The target is the bacterial ATP synthase epsilon chain.

Target sequence: MAEAKKTIHLELITPSEIAIHRDVYSIIAPGIDGYLGILPGHTNLITSLKPGKLILKFGEEEKVLRIGSGYLEVTPAQVILLTEFVKVSEEEREEMEKWAIEYEPHE

Starting nanobody, numbered sequentially rather than by an antibody scheme: QWQLVESGGGLVQAGGSLRLSCTASGFTISGAYLGWYRQTAGNEREWVAFINPGGSAIYADSVKGRFTISRDNAKNTVYLQMNSLKPEDTAVYYCAAYDTSERRLSWGQGTPVTVSS

Predicted starting complex, target first:
Amino acid sequence: MAEAKKTIHLELITPSEIAIHRDVYSIIAPGIDGYLGILPGHTNLITSLKPGKLILKFGEEEKVLRIGSGYLEVTPAQVILLTEFVKVSEEEREEMEKWAIEYEPHE
Amino acid sequence: QWQLVESGGGLVQAGGSLRLSCTASGFTISGAYLGWYRQTAGNEREWVAFINPGGSAIYADSVKGRFTISRDNAKNTVYLQMNSLKPEDTAVYYCAAYDTSERRLSWGQGTPVTVSS
Repeated sequence: MAEAKKTIHLELITPSEIAIHRDVYSIIAPGIDGYLGILPGHTNLITSLKPGKLILKFGEEEKVLRIGSGYLEVTPAQVILLTEFVKVSEEEREEMEKWAIEYEPHE
Repeated sequence: QWQLVESGGGLVQAGGSLRLSCTASGFTISGAYLGWYRQTAGNEREWVAFINPGGSAIYADSVKGRFTISRDNAKNTVYLQMNSLKPEDTAVYYCAAYDTSERRLSWGQGTPVTVSS
């Protein structure tokens, strides 16, 4: 857990796939009561998400995704984000698949 | 290896109830995030309910108040209690398990549910 302060491990899951599993520097998510900023070392949290923009920072890059309603759980080890969908253009989807996974799930 | 097997589907009249079961083999569900999804012909799978390892559950708006997801780690089984069923609940229901330690998403084969009016 020593490195949780520098990055957050994100697992974003949709009905069809594990869409993102990688470390990021920060997460901004559309919580039911407003946008939430999650940084390394964030306290534990369970909340609902509303449809909106999910903003992820990694390296010097920032990616903005549209997501549906869902569930957000922050633990010391990881952030689990379950959502109905992730919307990207077809071109952005190919790019997202390259950056969204640091290693492949077994399949 | 890892398998999820759904059961409990069938034909039921509107207003009725069914309880779906999904039993895992080859892995334990105790640390897994578990869910139920459903699919009608020609459509993508729709999320229905989700439950975390600690037992906290969330539901799609279309089923809130009517469906309840639960887990029995000792039996390695997740359940979906479906009450006040409507014809629009007709679908093939799939259970899913996401194991964060193995980073594995597993699906069952599906169990069909038909709600007649």

Nothing here rests on binding measurements; every structure and every outcome is a computed prediction.

## Variant 1

The binder mutations Ile58Leu in CDR2 and Thr100Trp in CDR3 are together predicted to be neutral, so the starting design remains the baseline. Leu58 keeps the contact with target Tyr71 and also reaches Ile46 and Thr47. Trp100, for all its bulk, only lies against target Gln78, as threonine does. Touching more residues is not necessarily a gain.

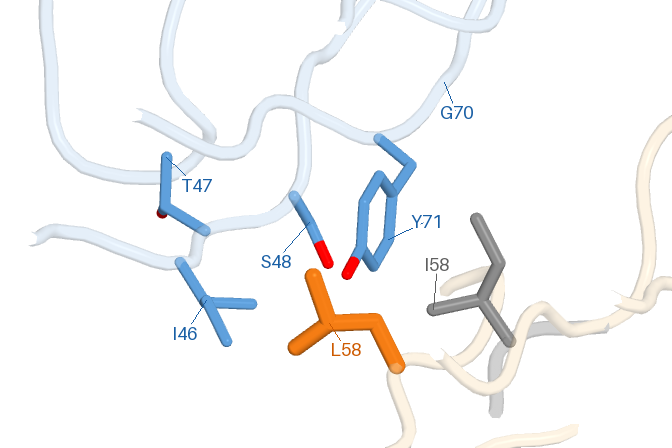
Ile58Leu beside target Ile46, Thr47 and Tyr71, with the old side chain gray, the new one orange and target residues blue. Only one of the repeated predictions is pictured each time, with dashes for its possible hydrogen bonds; a bond that most other predictions lack is treated as absent in the text.

## Variant 2

Leu105Val in CDR3 is predicted to be tolerated, without displacing the baseline. The shorter side chain trades target Glu17 for Pro15, while binder Tyr98 loses its hydrogen bond to target Glu11 and its contact with Ile18.

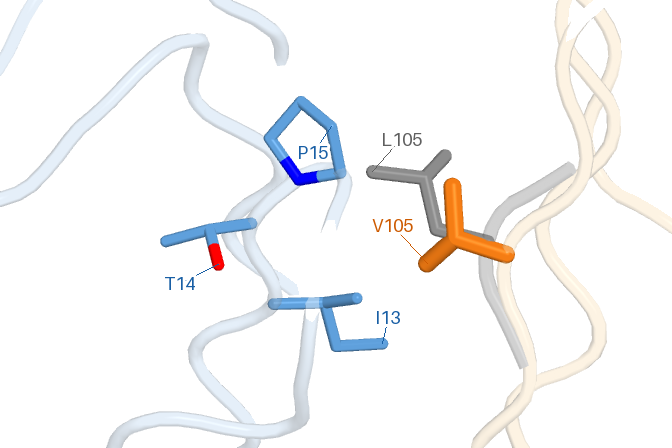
Leu105Val near target Ile13, Thr14 and Pro15, with the old binder superimposed on the new pose.

## Variant 3

Combining Tyr98Phe and Arg103Gly in CDR3 is predicted to be deleterious. In the baseline, both binder residues engage target Glu11, Tyr98 through a hydrogen bond and Arg103 through a salt bridge. Neither new side chain can do so, and the variant has no reliable bound model. Leaving that carboxylate without partners is a plausible cause, but the two effects cannot be separated.

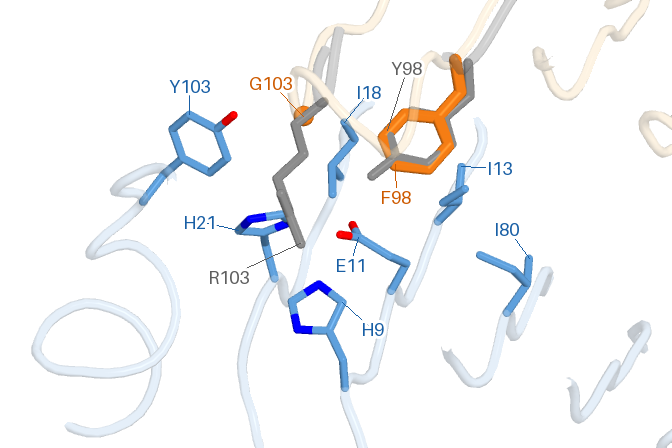
Arg103Gly and Tyr98Phe with target His9, Glu11, Ile13, Ile18 and His21.

## Variant 4

On its own, Arg103His is predicted to be harmless, and the baseline stands. Histidine replaces the salt bridge to target Glu11 with a hydrogen bond and gives up contacts with target His9, His21 and Tyr103. Arginine's long reach thus seems dispensable, at least while a polar link to Glu11 survives.

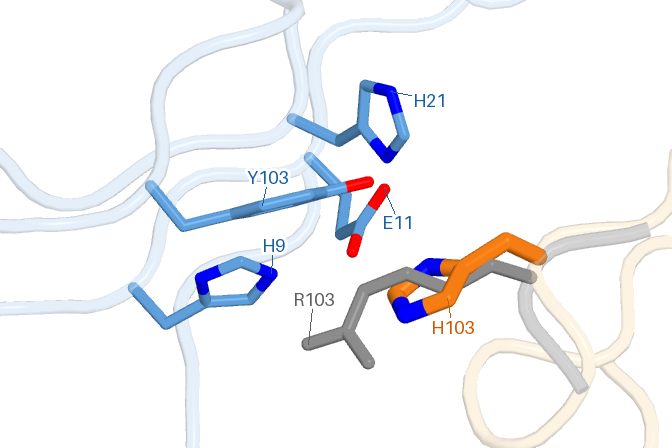
Arg103His among target His9, Glu11, His21 and Tyr103.

## Variant 5

Asn52Phe in CDR2 is predicted to destabilize the complex severely. The small amide of Asn52 hydrogen-bonds to target Tyr71 and Glu73, whereas the variant cannot be placed with confidence. A phenyl ring offers no such bonds and may also crowd the site.

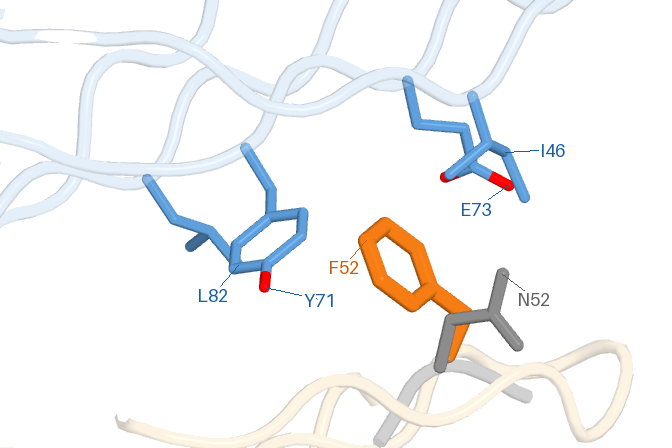
Asn52Phe with target Ile46, Tyr71, Glu73 and Leu82.

## Variant 6

The prediction for Thr100Arg in CDR3 is neutral, and it is not kept. Arginine preserves the packing against target Gln78 and adds a hydrogen bond to it. Such a bond may do little more than replace bonds to water.

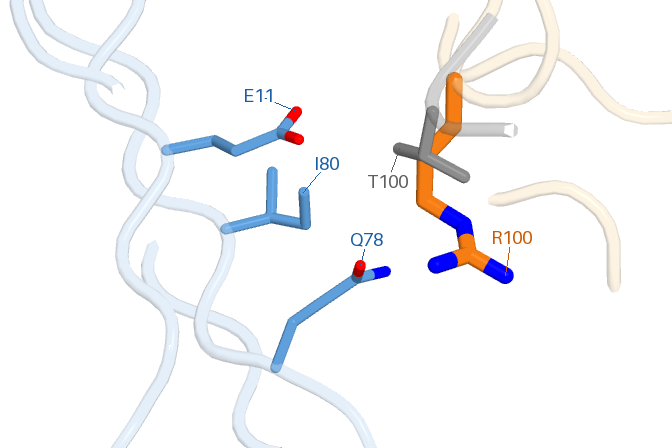
Thr100Arg near target Glu11, Gln78 and Ile80.

## Variant 7

With Tyr33Asn in CDR1 and Tyr98His in CDR3, the nanobody is expected to be a weaker binder. Each original tyrosine combines a hydrogen bond with hydrophobic packing: Tyr33 with target Glu73 and Ile80, and Tyr98 with target Glu11, Ile13 and Ile18. The smaller replacements probably cannot fill both roles, although no dependable pose emerges to show this.

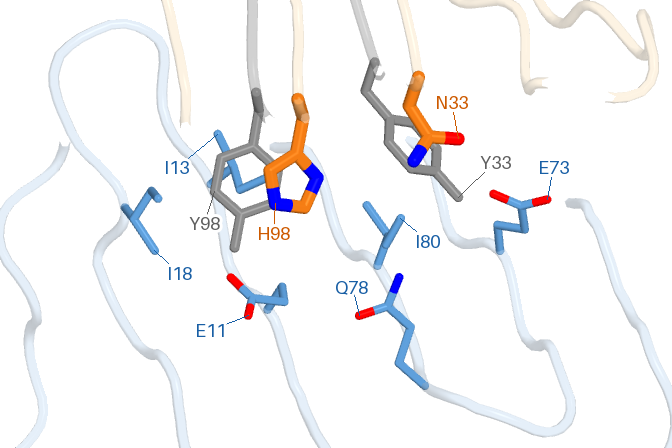
Tyr98His and Tyr33Asn with target Glu11, Ile13, Ile18, Glu73 and Ile80.

## Variant 8

Ser56Met in CDR2 is predicted to be tolerated. Serine only grazes target Ile46, whereas methionine rests against it, and binder Trp107 gains a hydrogen bond to the backbone of target Pro15. These additions bring no clear advantage, so the baseline is unchanged.

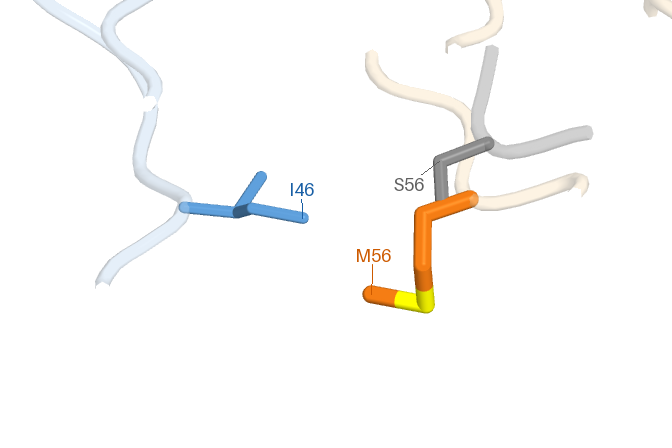
Ser56Met beside target Ile46.

## Variant 9

Pairing Ser56Ile with Leu105Ile is predicted to be neutral, and neither is retained. Ile56 makes fuller contact with target Ile46, while Ile105 adds target Ile13 and Ile18 to the existing Glu17 contact. Extra hydrophobic packing at these positions appears to yield little.

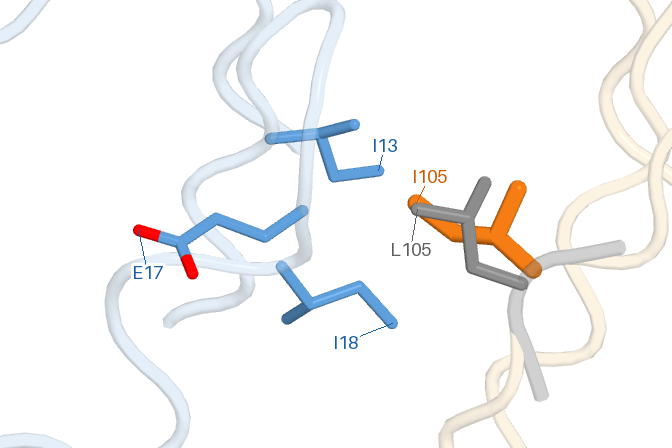
Leu105Ile with target Ile13, Glu17 and Ile18.

## Variant 10

The single CDR3 mutation Tyr98Asn is predicted to be damaging. No trustworthy complex is obtained, and here the loss belongs to position 98 alone. Asparagine is probably too short to reach target Glu11 while covering Ile13 and Ile18. Since variant 2 tolerates losing the hydrogen bond, the ring itself may matter more.

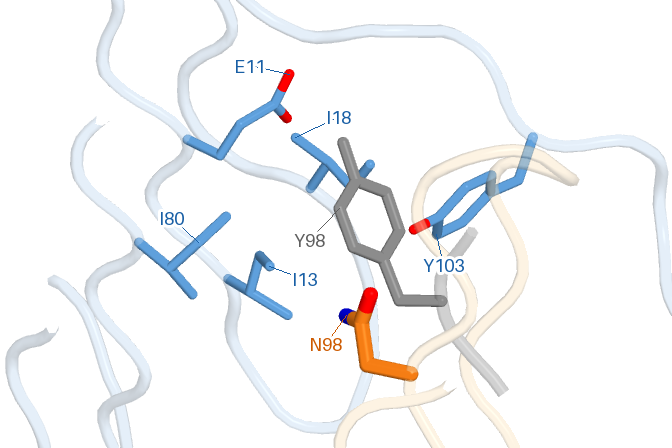
Tyr98Asn near target Glu11, Ile13 and Ile18.

## Variant 11

Taken alone, Leu105Ile is predicted to be harmless, leaving the baseline in place. Isoleucine stays against target Glu17 and picks up Ile13. Leucine, valine and isoleucine therefore look interchangeable at this CDR3 position.

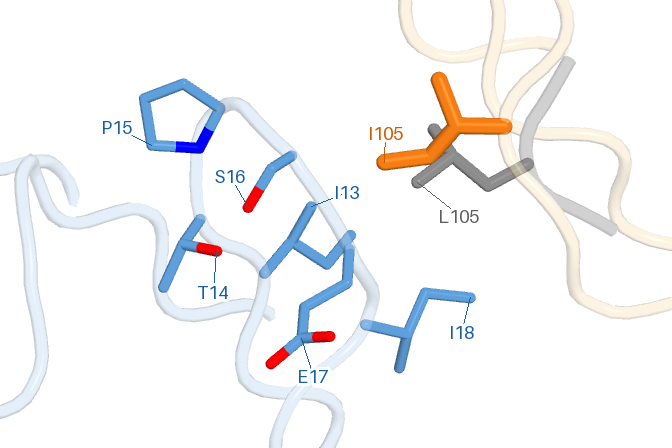
Leu105Ile alongside the target segment from Ile13 to Ile18.

## Variant 12

Phe50Ile in CDR2 and Ser101Ala in CDR3 are jointly predicted to be beneficial, and this variant becomes the baseline. Ile50 retains the contact with target Leu82 and adds Tyr71, while residue 101 has no persistent target contact in either form. In the binder framework, Trp107 gains a hydrogen bond to the backbone of target Pro15 as Tyr37 loses touch with that proline. A better fit at position 50 is a reasonable inference, but an indirect contribution from Ala101 cannot be excluded.

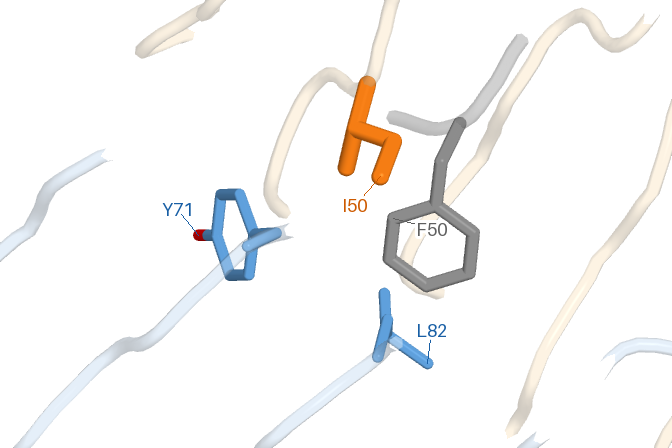
Phe50Ile with target Tyr71 and Leu82.

## Variant 13

Adding Ser56Asn and Ile58Val in CDR2 is predicted to stabilize the complex, so both enter the baseline. Asn56 settles against target Ile46, which serine scarcely reaches, and Val58 keeps target Tyr71 while exchanging Ser48 for Thr47. Binder Tyr37 regains target Pro15, and binder Leu105 loses Pro15 and Glu17. The loop may sit more comfortably, though neither mutation can be credited separately.

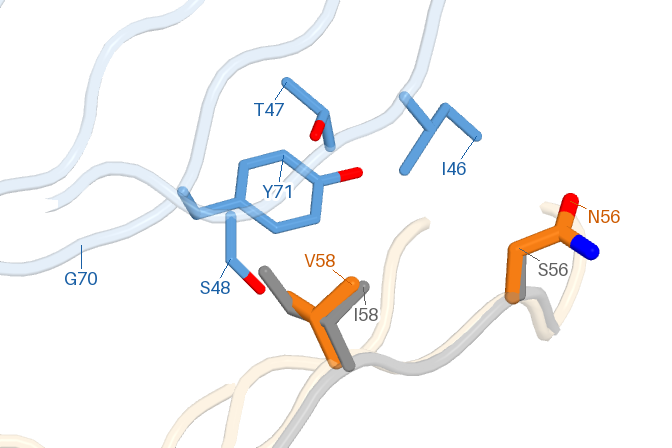
Ile58Val and Ser56Asn beside target Ile46, Thr47, Ser48 and Tyr71.

## Variant 14

The Ile50Thr variant is expected to be a stronger binder and is carried forward as the baseline. Threonine keeps target Tyr71 but releases Leu82. Binder Trp47 now also meets Tyr71, while binder Asn52 loses its hydrogen bond to target Glu73. A smaller residue at position 50 may let the framework tryptophan approach, although the contacts alone do not clearly explain the gain.

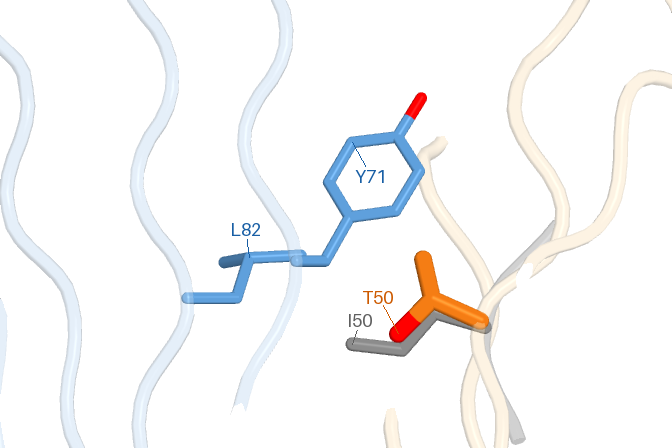
Ile50Thr near target Tyr71 and Leu82.

## Variant 15

Together, Tyr33Ile in CDR1 and Val58Tyr in CDR2 are predicted to be highly deleterious. Ile33 still touches target Tyr71 and Ile80 but loses both the packing and the hydrogen bond with Glu73. Tyr58 gains target Ile46 and loses Ser48, while binder Trp47 parts from Ser48 and Tyr71, and binder Asn56 from Ile46. The missing polar bond and crowding by the new ring could each contribute.

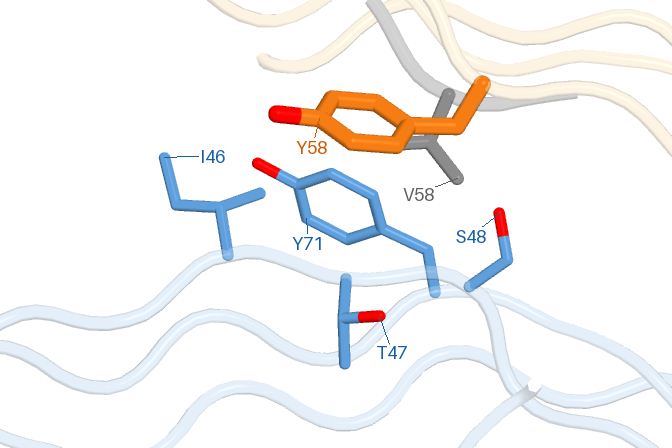
Val58Tyr among target Ile46, Thr47, Ser48 and Tyr71.

## Variant 16

Asn52Phe with Tyr98Val is predicted to be very harmful. No convincing bound arrangement is found. Valine lacks the ring and hydroxyl that tyrosine presents to target Ile13, Ile18 and Glu11. Binder Asn52 only brushes target Ile46, Tyr71 and Glu73 in this baseline, so any cost of phenylalanine may come from bulk more than from lost bonds.

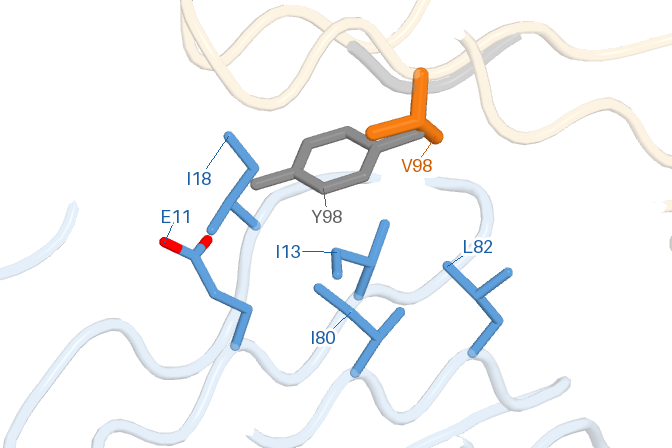
Tyr98Val near target Glu11, Ile13 and Ile18, with the variant superimposed on the earlier design's pose.

## Variant 17

A nanobody carrying Asn52Arg and Asn56Val in CDR2 is expected to be a weaker binder than the baseline. Yet Arg52 forms a new salt bridge with target Glu73, and Val56 maintains the contact with target Ile46. The contacts do not account for the loss, though it is consistent with position 52 disfavoring large side chains.

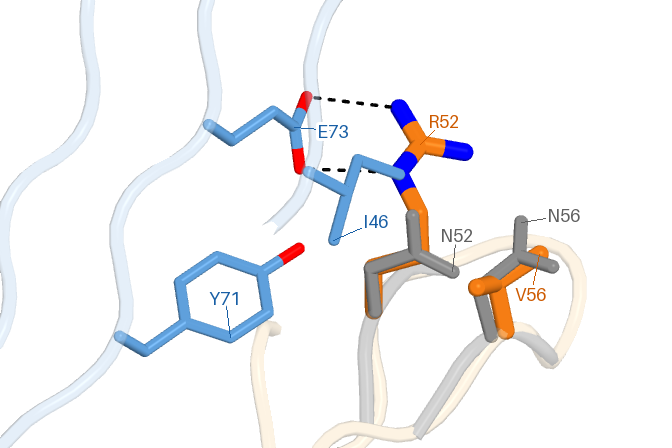
Asn52Arg and Asn56Val with target Ile46, Tyr71 and Glu73.

## Variant 18

Tyr33Met in CDR1 and Asn56Met in CDR2 are predicted to be damaging as a pair. Met56 still lies against target Ile46, and Met33 against target Tyr71 and Ile80, but the hydrogen bond and packing with Glu73 disappear. As in variant 15, hydrophobic contact seems unable to replace tyrosine, although position 33 is never mutated alone.

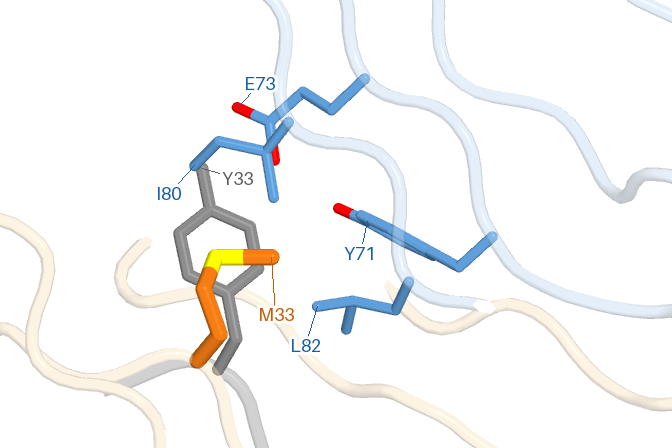
Tyr33Met beside target Tyr71, Glu73, Ile80 and Leu82.

## The resulting design

The best design is variant 14, which differs from the start by Phe50Thr, Ser56Asn, Ile58Val and Ser101Ala. Its interface is modelled with confidence, and it is expected to be a much stronger binder than the starting nanobody.

Final sequence: QWQLVESGGGLVQAGGSLRLSCTASGFTISGAYLGWYRQTAGNEREWVATINPGGNAVYADSVKGRFTISRDNAKNTVYLQMNSLKPEDTAVYYCAAYDTAERRLSWGQGTPVTVSS

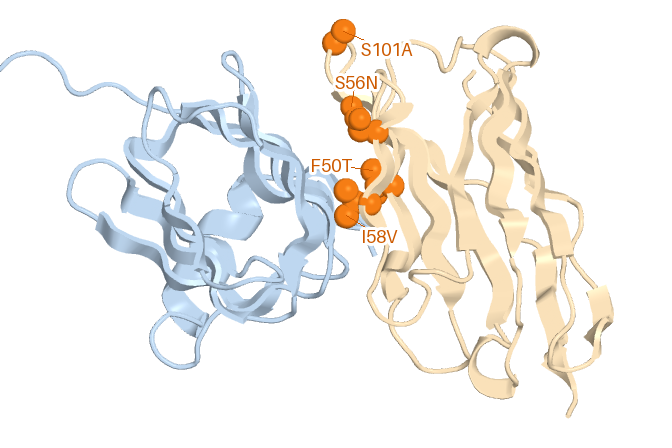
The final complex, with the target pale blue, the binder pale orange and the side chains that differ from the start as orange spheres.

The predictions favor tyrosines at binder positions 33 and 98, each covering hydrophobic target surface while hydrogen-bonding to a glutamate, Glu73 and Glu11 respectively. Binder position 103 supplies another polar partner for Glu11, and either arginine or histidine serves. The framework also takes part, with Trp47 against target Tyr71 and Glu84, and binder Tyr37, Arg45 and Trp107 around target Pro15.

Facing target Tyr71 and the strand from Ile46 to Ser48, the favored CDR2 is compact: Thr50, Asn52, and the combination of Asn56 with Val58. Binder positions 100 and 105 accept the substitutions tried without benefit. The predictions argue against shrinking Tyr98 or placing a bulky residue at position 52 and, on the evidence of paired mutations only, against replacing Tyr33, stripping target Glu11 of its partners or putting an aromatic ring at binder position 58.